Target, a CDI immunity protein domain-containing protein: MYIEKKLNFRQFIFDASRGLGCVVSEGLEYVLDNDIDDPNEFDNVTFIIGGHESSTLRPQKFVELMQVVSDSYIREYPRDKEFINQSMNMLKKRYQHFNCGE

Starting nanobody, numbered sequentially along its chain: QVQLVESGGGSVQAGGSLRLSCAASGSVSSILLSGWYRQAPGKQRELVAAIFSRGRTNYADFVKGRFTISRDNAKNTVYLQMNSLKPEDTAVYYCKALIRLPYDSSGLYLYWGQGTQVTVSS

Predicted complex (target, then binder):
């Protein structure tokens, strides 16, 4: 489990920092702003889990989730710390001013 | 009321090709993510291929270059070109789409098609 997450997470956090979501064969999917033809359509991060269920997070909550996962990843793989922290900083900056109001 | 309508399934001999189509009917503002899943008898439904609205794609490892997902935004349609088919590709293929409806700011909605049977004989 953690080994598979490590192999994918470097790419996932780097892509997220550039506004790119993911689709993985284990049934986790999410869409970020740079995946969308019209960026004005981006308001919340939408997840699809197991191919059946969707849920949404505000962009700030998505950043908080990715920080928690990043901290766990760095504990297991400290050699990646600088790369993960750089990606996390870019992700925080990307969404720091997105509208969280509804 | 949005419906996803699959077509293009059927029976084919190993090594053959099929092209699946999935058209979204009804009022659709945009399709942000769409793709194909499959389910063989007694197995869990699994991702085959997905495509984001800007065209970025993802494929399951078992596809190995044999299938190509594409979309036509003007027709609200996603396609799966299936080449070099093998008996283990036999399954019901389901279309899925994450759709934004017109005049609805509450979010995105997940839709599934009814499925189309693909049967590959040896």
């Amino acid at each position: 489990m953690y080994i598979e997450k490590k192999l994918n997470f470097r790419q996932f956090i780097f892509d997220a920092s550039r506004g790119l979501g993911c689709v993985v064969s284990e049934g986790l999917e999410y869409v970020l702003d740079n995946d969308i033809d019209d960026p004005n359509e981006f308001d919340n991060v939408t997840f699809i889990i197991g191919g059946h269920e969707s849920s949404t997070l505000r962009p700030q909550k998505f950043v908080e989730l990715m920080q928690v996962v990043s901290d766990s990843y760095i504990r297991e793989y400290p050699r990646d710390k600088e790369f993960i922290n750089q990606s996390m900083n870019m992700l925080k900056k990307r969404y720091q001013h997105f509208n969280c109001g509804e | 009321q949005v419906q996803l309508v699959e077509s293009g399934g059927g029976s084919v001999q190993a090594g053959g090709s099929l092209r699946l189509s999935c058209a979204a009917s009804g009022s659709v503002s945009s399709i942000l993510l769409s793709g194909w899943y499959r389910q063989a008898p007694g197995k869990q439904r699994e991702l085959v291929a997905a495509i984001f609205s800007r065209g970025r794609t993802n494929y399951a490892d078992f596809v190995k270059g044999r299938f190509t997902i594409s979309r036509d935004n003007a027709k609200n349609t996603v396609y799966l070109q299936m080449n070099s088919l093998k008996p283990e590709d036999t399954a019901v293929y389901y279309c899925k789409a994450l759709i934004r409806l017109p005049y609805d700011s509450s979010g995105l909605y997940l839709y599934w098609g009814q499925g189309t049977q693909v049967t590959v004989s040896s």

All structures and outcomes here reflect a computed picture of the interface, and none has been measured in the laboratory.

## Mutant 1: Arg54→Tyr

Arg54→Tyr, in the binder's CDR2, scores far below the starting design, which remains the parent. Arg54 hydrogen bonds to the side chain and backbone of target Asn34, forms a main-chain hydrogen bond with target Asp35, and lies along target Asp35, Ile36 and Asp37. The mutant cannot be placed reliably on the target. A rigid, neutral ring is probably a poor substitute for a flexible cation beside two aspartates.

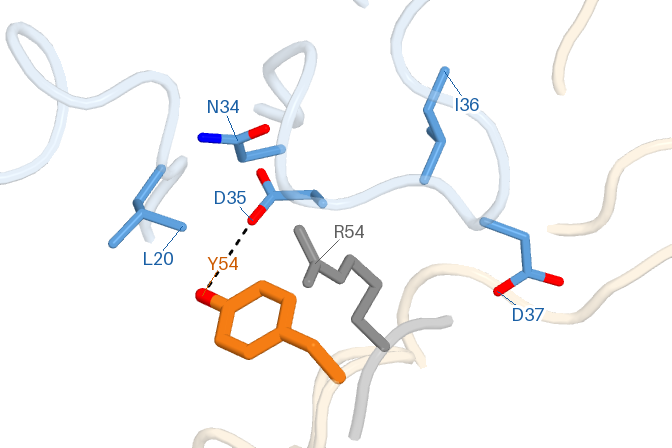
Arg54→Tyr, with the old side chain in gray, the new one in orange, and target Leu20 and Asn34 to Asp37 in blue. Here and below, any dashes link polar atoms that lie close in one sampled model; the text counts only contacts that most of the models share.

## Mutant 2: Arg56→Gly

Arg56→Gly, also in CDR2, is predicted to be deleterious and is dropped. The arginine forms a salt bridge with target Asp35, hydrogen bonds to the backbone of target Gly21 and rests against target Leu20. Glycine keeps no consistent contact, and binder Ser53 and Arg54 lose hydrogen bonds to the target backbone at Asp35 and Asn34, respectively. Arg56 thus appears to help position its neighbors in the loop.

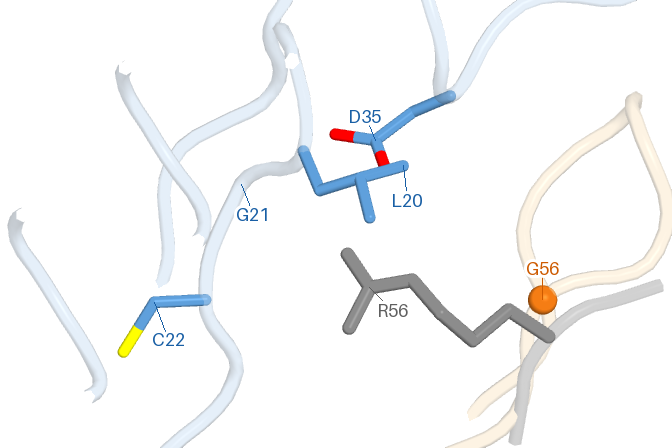
Arg56→Gly beside target Leu20, Gly21, Cys22 and Asp35.

## Mutant 3: Lys96→Ile

The CDR3 edit Lys96→Ile gives a much poorer predicted binder, so the parent stands. Lys96 forms a salt bridge with Glu29 on a target strand, whereas the mutant has no well-defined binding mode. Isoleucine cannot donate a side-chain hydrogen bond and may leave the carboxylate covered but short of a polar partner.

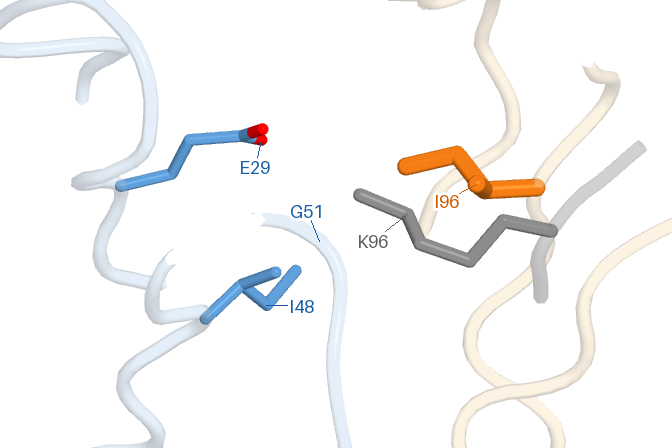
Lys96→Ile with target Glu29, Ile48 and Gly51.

## Mutant 4: Phe52→Asn

Phe52→Asn, in CDR2, underperforms badly in silico and is discarded. The parent's ring sits against target Val23, Val31 and Asp35, and with asparagine the modelled docking becomes uncertain. The two valines offer a nonpolar surface that a small, polar amide is unlikely to cover well.

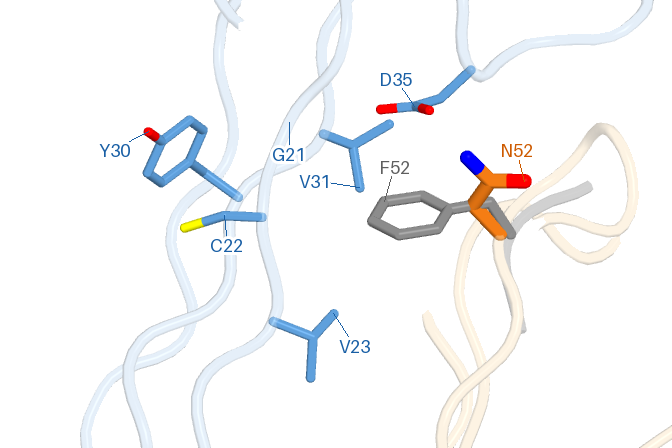
Phe52→Asn laid onto the parent's pose, near target residues including Val23, Val31 and Asp35.

## Mutant 5: Arg54→Phe

Arg54→Phe is predicted to be strongly harmful, and the parent is retained. The arginine's contacts along target Asn34 to Asp37 give way to an unresolved interface. Phenylalanine fares as tyrosine does, suggesting that the trouble lies in exchanging a charged chain for a ring, with or without a hydroxyl.

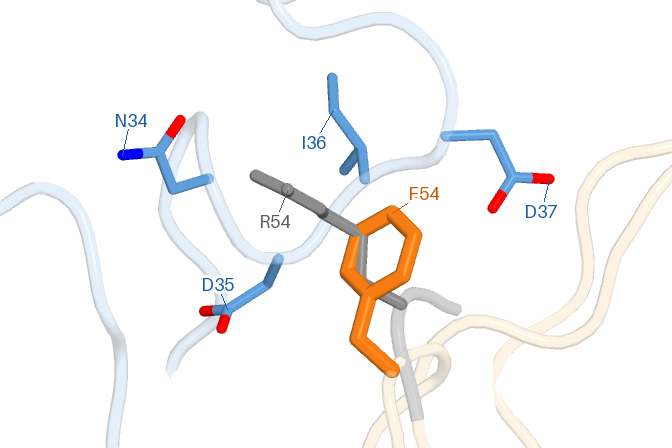
Arg54→Phe beside target Asn34, Asp35, Ile36 and Asp37.

## Mutant 6: Arg100→Val

With Arg100→Val in CDR3, the design scores below the parent and is set aside. Arg100 lies against target Glu41, hydrogen bonds to its backbone and forms a salt bridge with target Asp43. The mutant's contacts are too uncertain to read, but valine presumably lacks the reach and charge that suit this acidic patch.

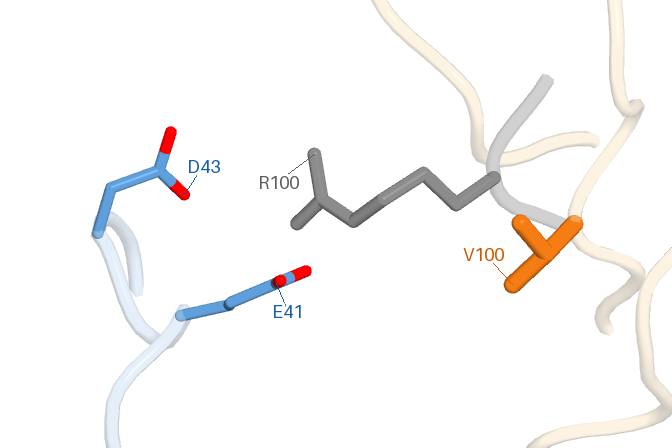
Arg100→Val with target Glu41 and Asp43.

## Mutant 7: Arg56→Met

Arg56→Met scores far below the parent and is not kept. No dependable arrangement of the complex emerges. Methionine is long enough to mimic the arginine's nonpolar contact with target Leu20, but cannot reproduce its bonds to target Gly21 and Asp35, so the polar tip probably matters.

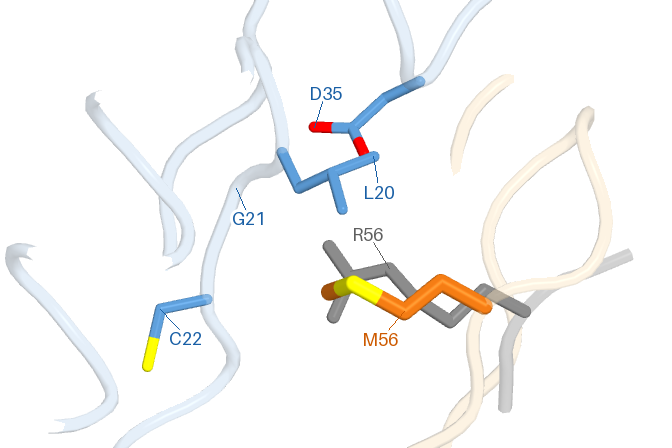
Arg56→Met near target Leu20, Gly21, Cys22 and Asp35.

## Mutant 8: Arg54→Leu

Arg54→Leu yields a poorer predicted binder and is dropped, although the setback is smaller than with either aromatic residue. Its position on the target is again uncertain. Leucine could in principle rest on target Ile36 as arginine does, but its side chain offers no hydrogen bond to target Asn34 and no charge for the nearby aspartates.

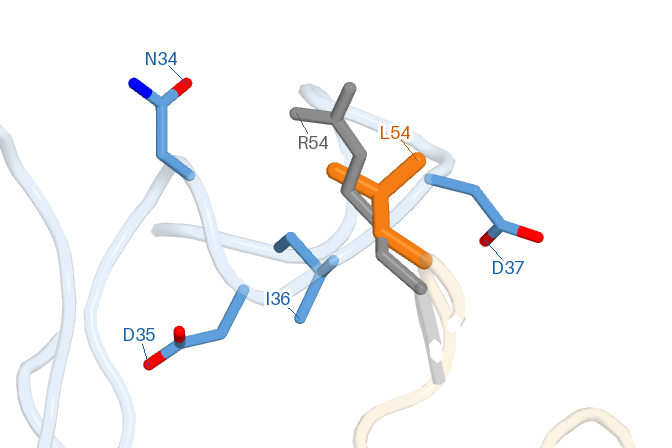
Arg54→Leu alongside target Asn34 to Asp37.

## Mutant 9: Leu32→His

Leu32→His, in CDR1, is predicted to be neutral, leaving the parent in place. Both side chains contact target Ile36, and binder Arg54 loses its hydrogen bond to the backbone of target Asn34 at no evident cost. Neither that bond nor the leucine seems essential.

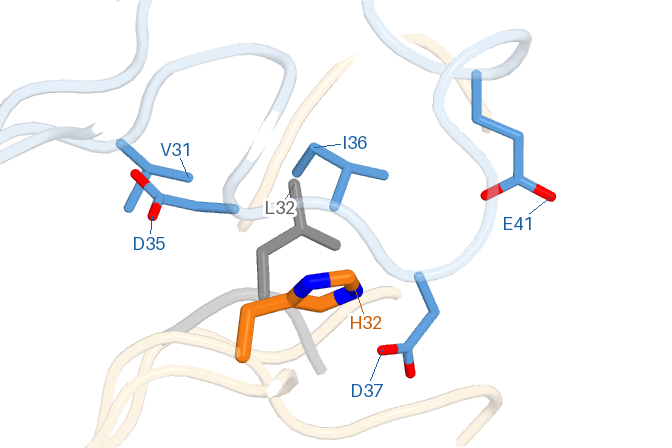
Leu32→His with target Val31, Asp35, Ile36, Asp37 and Glu41.

## Mutant 10: Ala50→Phe

The CDR2 edit Ala50→Phe scores about level with the parent and is not carried forward. Phenylalanine touches target Val23 as alanine does, while binder Asn58 loses its hydrogen bond to that valine's backbone. The site apparently accommodates a flat ring without any net gain from it.

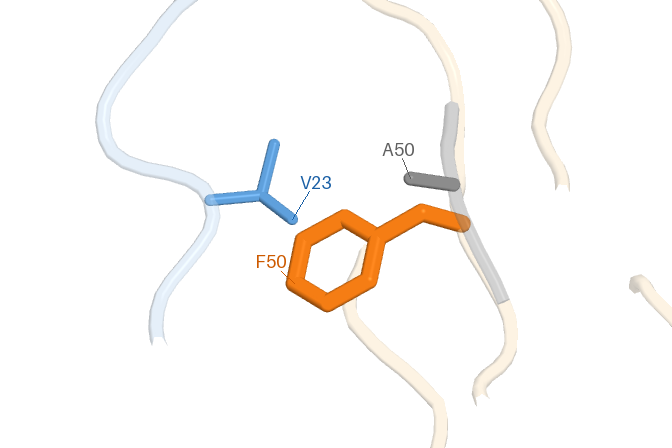
Ala50→Phe next to target Val23.

## Mutant 11: Arg56→Lys

Arg56→Lys is predicted to be highly deleterious, so arginine stays. Although the charge is conserved, the mutant has no reliable docking geometry. Arginine's broad guanidinium group can donate hydrogen bonds in several directions, and the shorter lysine may be unable to engage target Asp35 and the backbone of target Gly21 together.

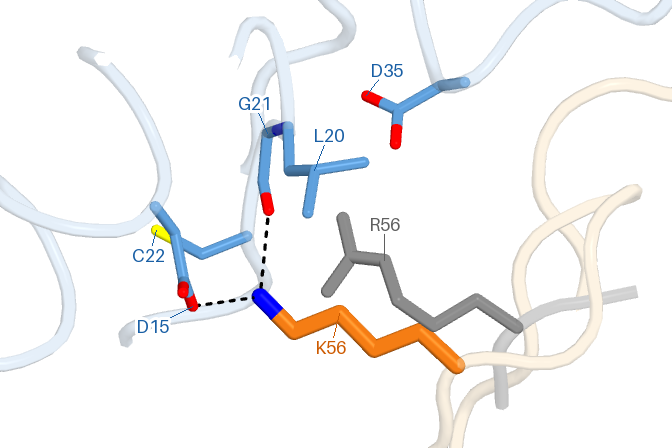
Arg56→Lys with target Asp15, Leu20, Gly21, Cys22 and Asp35.

## Mutant 12: Leu33→Glu

Leu33→Glu, in CDR1, greatly underperforms the parent in silico and is rejected. Leu33 nestles against target Val23, Glu29 and Val31, while the mutant's interface is poorly defined. In the same place, glutamate would put a negative charge next to two valines and another carboxylate, likely incurring both a desolvation cost and repulsion.

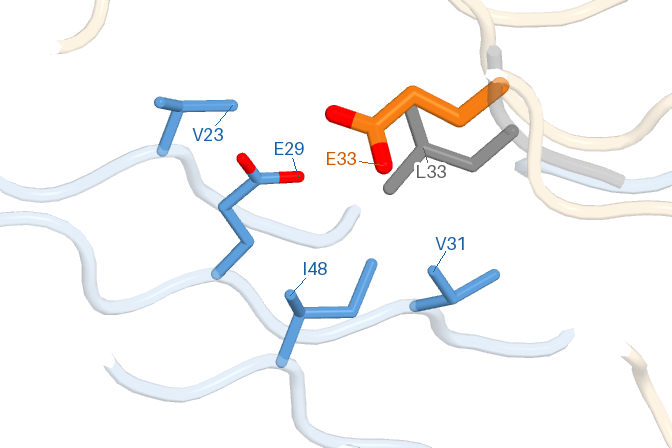
Leu33→Glu among target Val23, Glu29, Val31 and Ile48.

## Mutant 13: Arg54→Lys

Arg54→Lys scores above the parent and becomes the new parent. Lysine retains the hydrogen bond to target Asn34, the main-chain bond with target Asp35 and the packing along target Asp35 to Asp37, giving up only the bond to the Asn34 backbone. Together with the tyrosine, phenylalanine and leucine results, this suggests that the acidic stretch prefers a flexible, positive side chain. The contacts do not explain lysine's advantage over arginine.

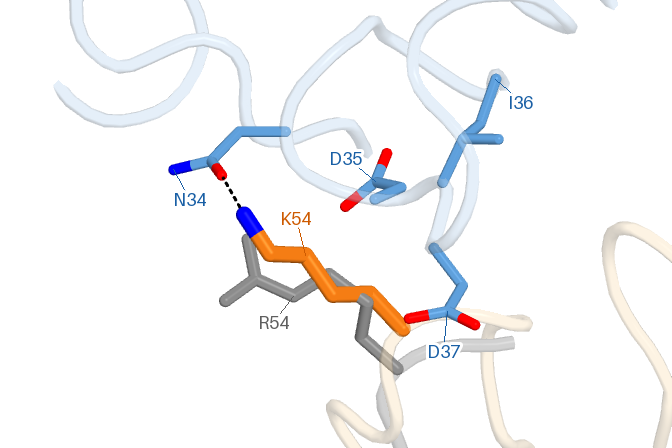
Arg54→Lys beside target Asn34, Asp35, Ile36 and Asp37.

## Mutant 14: Leu32→Ala

Leu32→Ala is predicted to be beneficial and joins Lys54 in the parent. Before the edit, Leu32 only grazes target Ile36 and Glu41, and alanine likewise just brushes target Val31, Asp35 and Ile36.

The larger changes lie elsewhere. Binder Ser53 gains a hydrogen bond to target Asp37, and binder Tyr37 shifts its packing from target Glu26 to Glu29 and Gly51. Binder Ser30 loses its hydrogen bond to target Glu41, and binder Arg45 its salt bridge with target Glu26. Trimming an underused side chain may let the nanobody settle into a more favorable position.

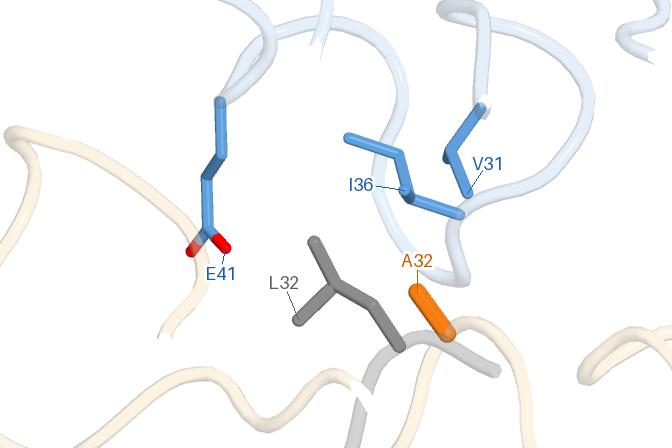
Leu32→Ala with target Val31, Ile36 and Glu41.

## Mutant 15: Lys96→Tyr

Lys96→Tyr gives a better predicted binder, and the parent now carries Leu32→Ala + Arg54→Lys + Lys96→Tyr. Before the edit, Lys96 pairs its charge with target Glu29 and touches target Ile48. Tyrosine replaces the salt bridge with a hydrogen bond and lies against both residues. Binder Arg45 also gains a hydrogen bond to the backbone of target Gly51, while binder Arg56 loses contact with target Leu20.

Compared with isoleucine, this implies that Glu29 needs a hydrogen bond donor here, though not necessarily a charge. Tyrosine provides one along with a broad packing surface.

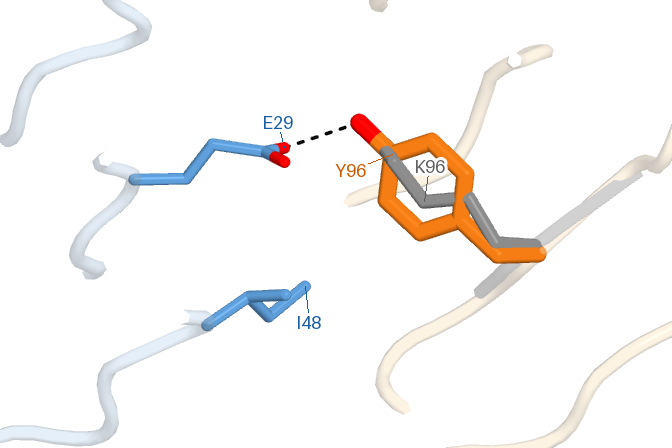
Lys96→Tyr next to target Glu29 and Ile48.

## Mutant 16: Ala50→Leu

Ala50→Leu is predicted to be very harmful, and alanine is retained. Leucine keeps the contact with target Val23 and also reaches target Glu29. However, binder Leu33 and Phe52 both come off Val23, binder Leu47 leaves target Ser25, and binder Glu46 approaches the like-charged target Glu26. Because phenylalanine is tolerated here in an earlier parent, size alone is an unlikely cause. Leucine's branched shape, or the altered fit of the current parent, may disrupt the packing around Val23.

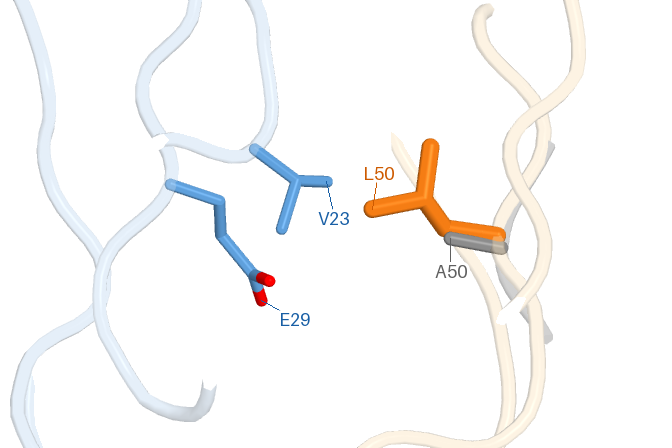
Ala50→Leu with target Val23 and Glu29.

## Mutant 17: Tyr96→Pro

Tyr96→Pro scores far below the parent and is discarded. The tyrosine's hydrogen bond to target Glu29 and its packing with target Glu29 and Ile48 disappear, and proline makes no lasting contact. Binder Leu33 moves from target Val23 to Glu29, while binder Arg45 and Leu47 separate from target His52 and Ser25, respectively. Proline, like isoleucine, offers Glu29 no donor, and its constrained backbone may also distort the base of CDR3.

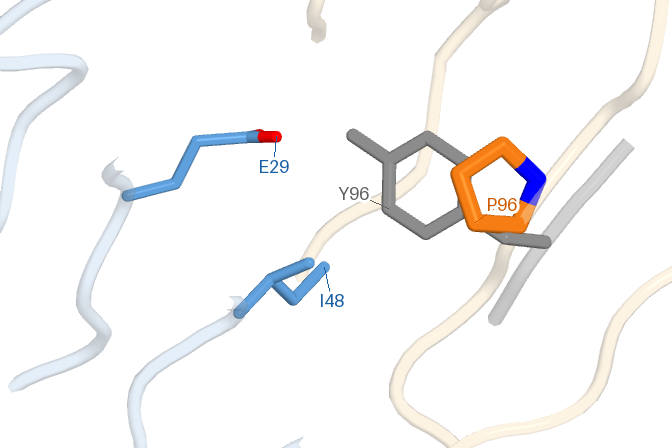
Tyr96→Pro beside target Glu29 and Ile48.

## Mutant 18: Phe52→His

Phe52→His underperforms by a wide margin in silico, leaving the parent unchanged. Phe52 spans target Val23 and Asp35, but histidine contacts only Asp35. Binder Leu33 picks up a contact with target Glu29, and binder Arg45 loses one with target His52. As with asparagine, a smaller and more polar side chain seems unable to replace the phenyl ring against Val23.

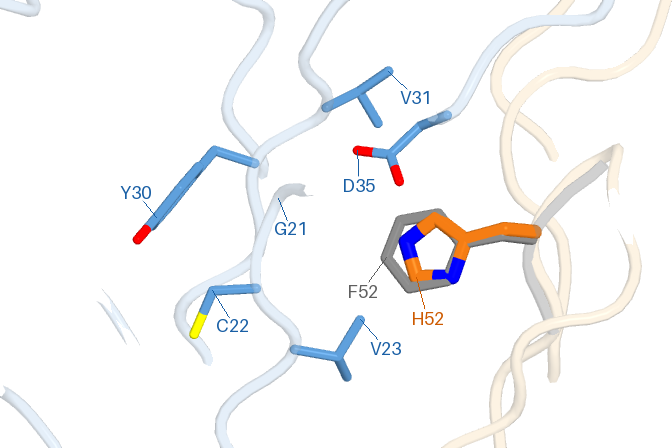
Phe52→His near target residues including Val23, Val31 and Asp35.

## Final design

The best design overall is mutant 15, Leu32→Ala + Arg54→Lys + Lys96→Tyr, which scores far above the starting nanobody and has a confidently modelled interface.

Final sequence: QVQLVESGGGSVQAGGSLRLSCAASGSVSSIALSGWYRQAPGKQRELVAAIFSKGRTNYADFVKGRFTISRDNAKNTVYLQMNSLKPEDTAVYYCYALIRLPYDSSGLYLYWGQGTQVTVSS

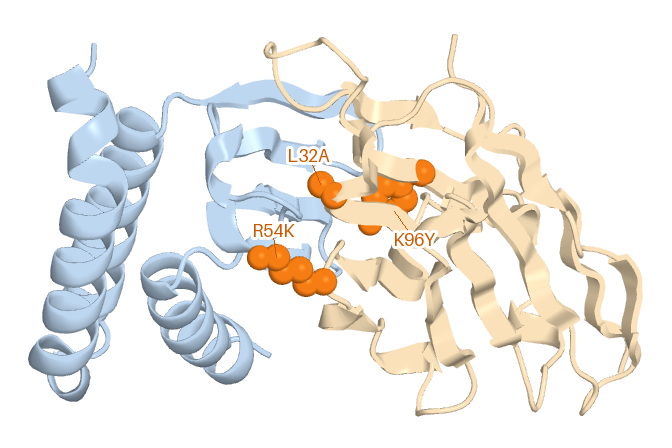
The final complex, with the target in pale blue, the binder in pale orange and the side chains that differ from the start as orange spheres.

## What the predictions favor

The predictions favor nonpolar cover for target Val23 and Val31, supplied by binder Leu33 and Phe52, with Leu47 and Ala50 alongside. They argue against an acid at binder position 33, polar side chains at 52 and leucine at 50. At binder position 32, which makes little direct contact, a small alanine is preferred.

The target's acidic residues each favor a particular partner. Binder position 56 does best with arginine, linking target Asp35 and Gly21, and even lysine is a poor replacement. Binder position 54, beside target Asn34 to Asp37, favors a flexible cation, lysine above arginine, over leucine or an aromatic ring. Arginine outperforms valine at binder position 100, near target Glu41 and Asp43. Binder position 96 favors a long hydrogen bond donor that reaches target Glu29 and covers target Ile48, with tyrosine above lysine and both isoleucine and proline best avoided.

The modelled interface also draws on binder Leu98, Leu108 and Leu110 around target Thr46 and Ile48, and on framework Tyr37, Arg45 and Trp112 around target Glu29, Gly51 and His52. No mutant tests these positions, so the case for keeping them rests on their predicted contacts alone.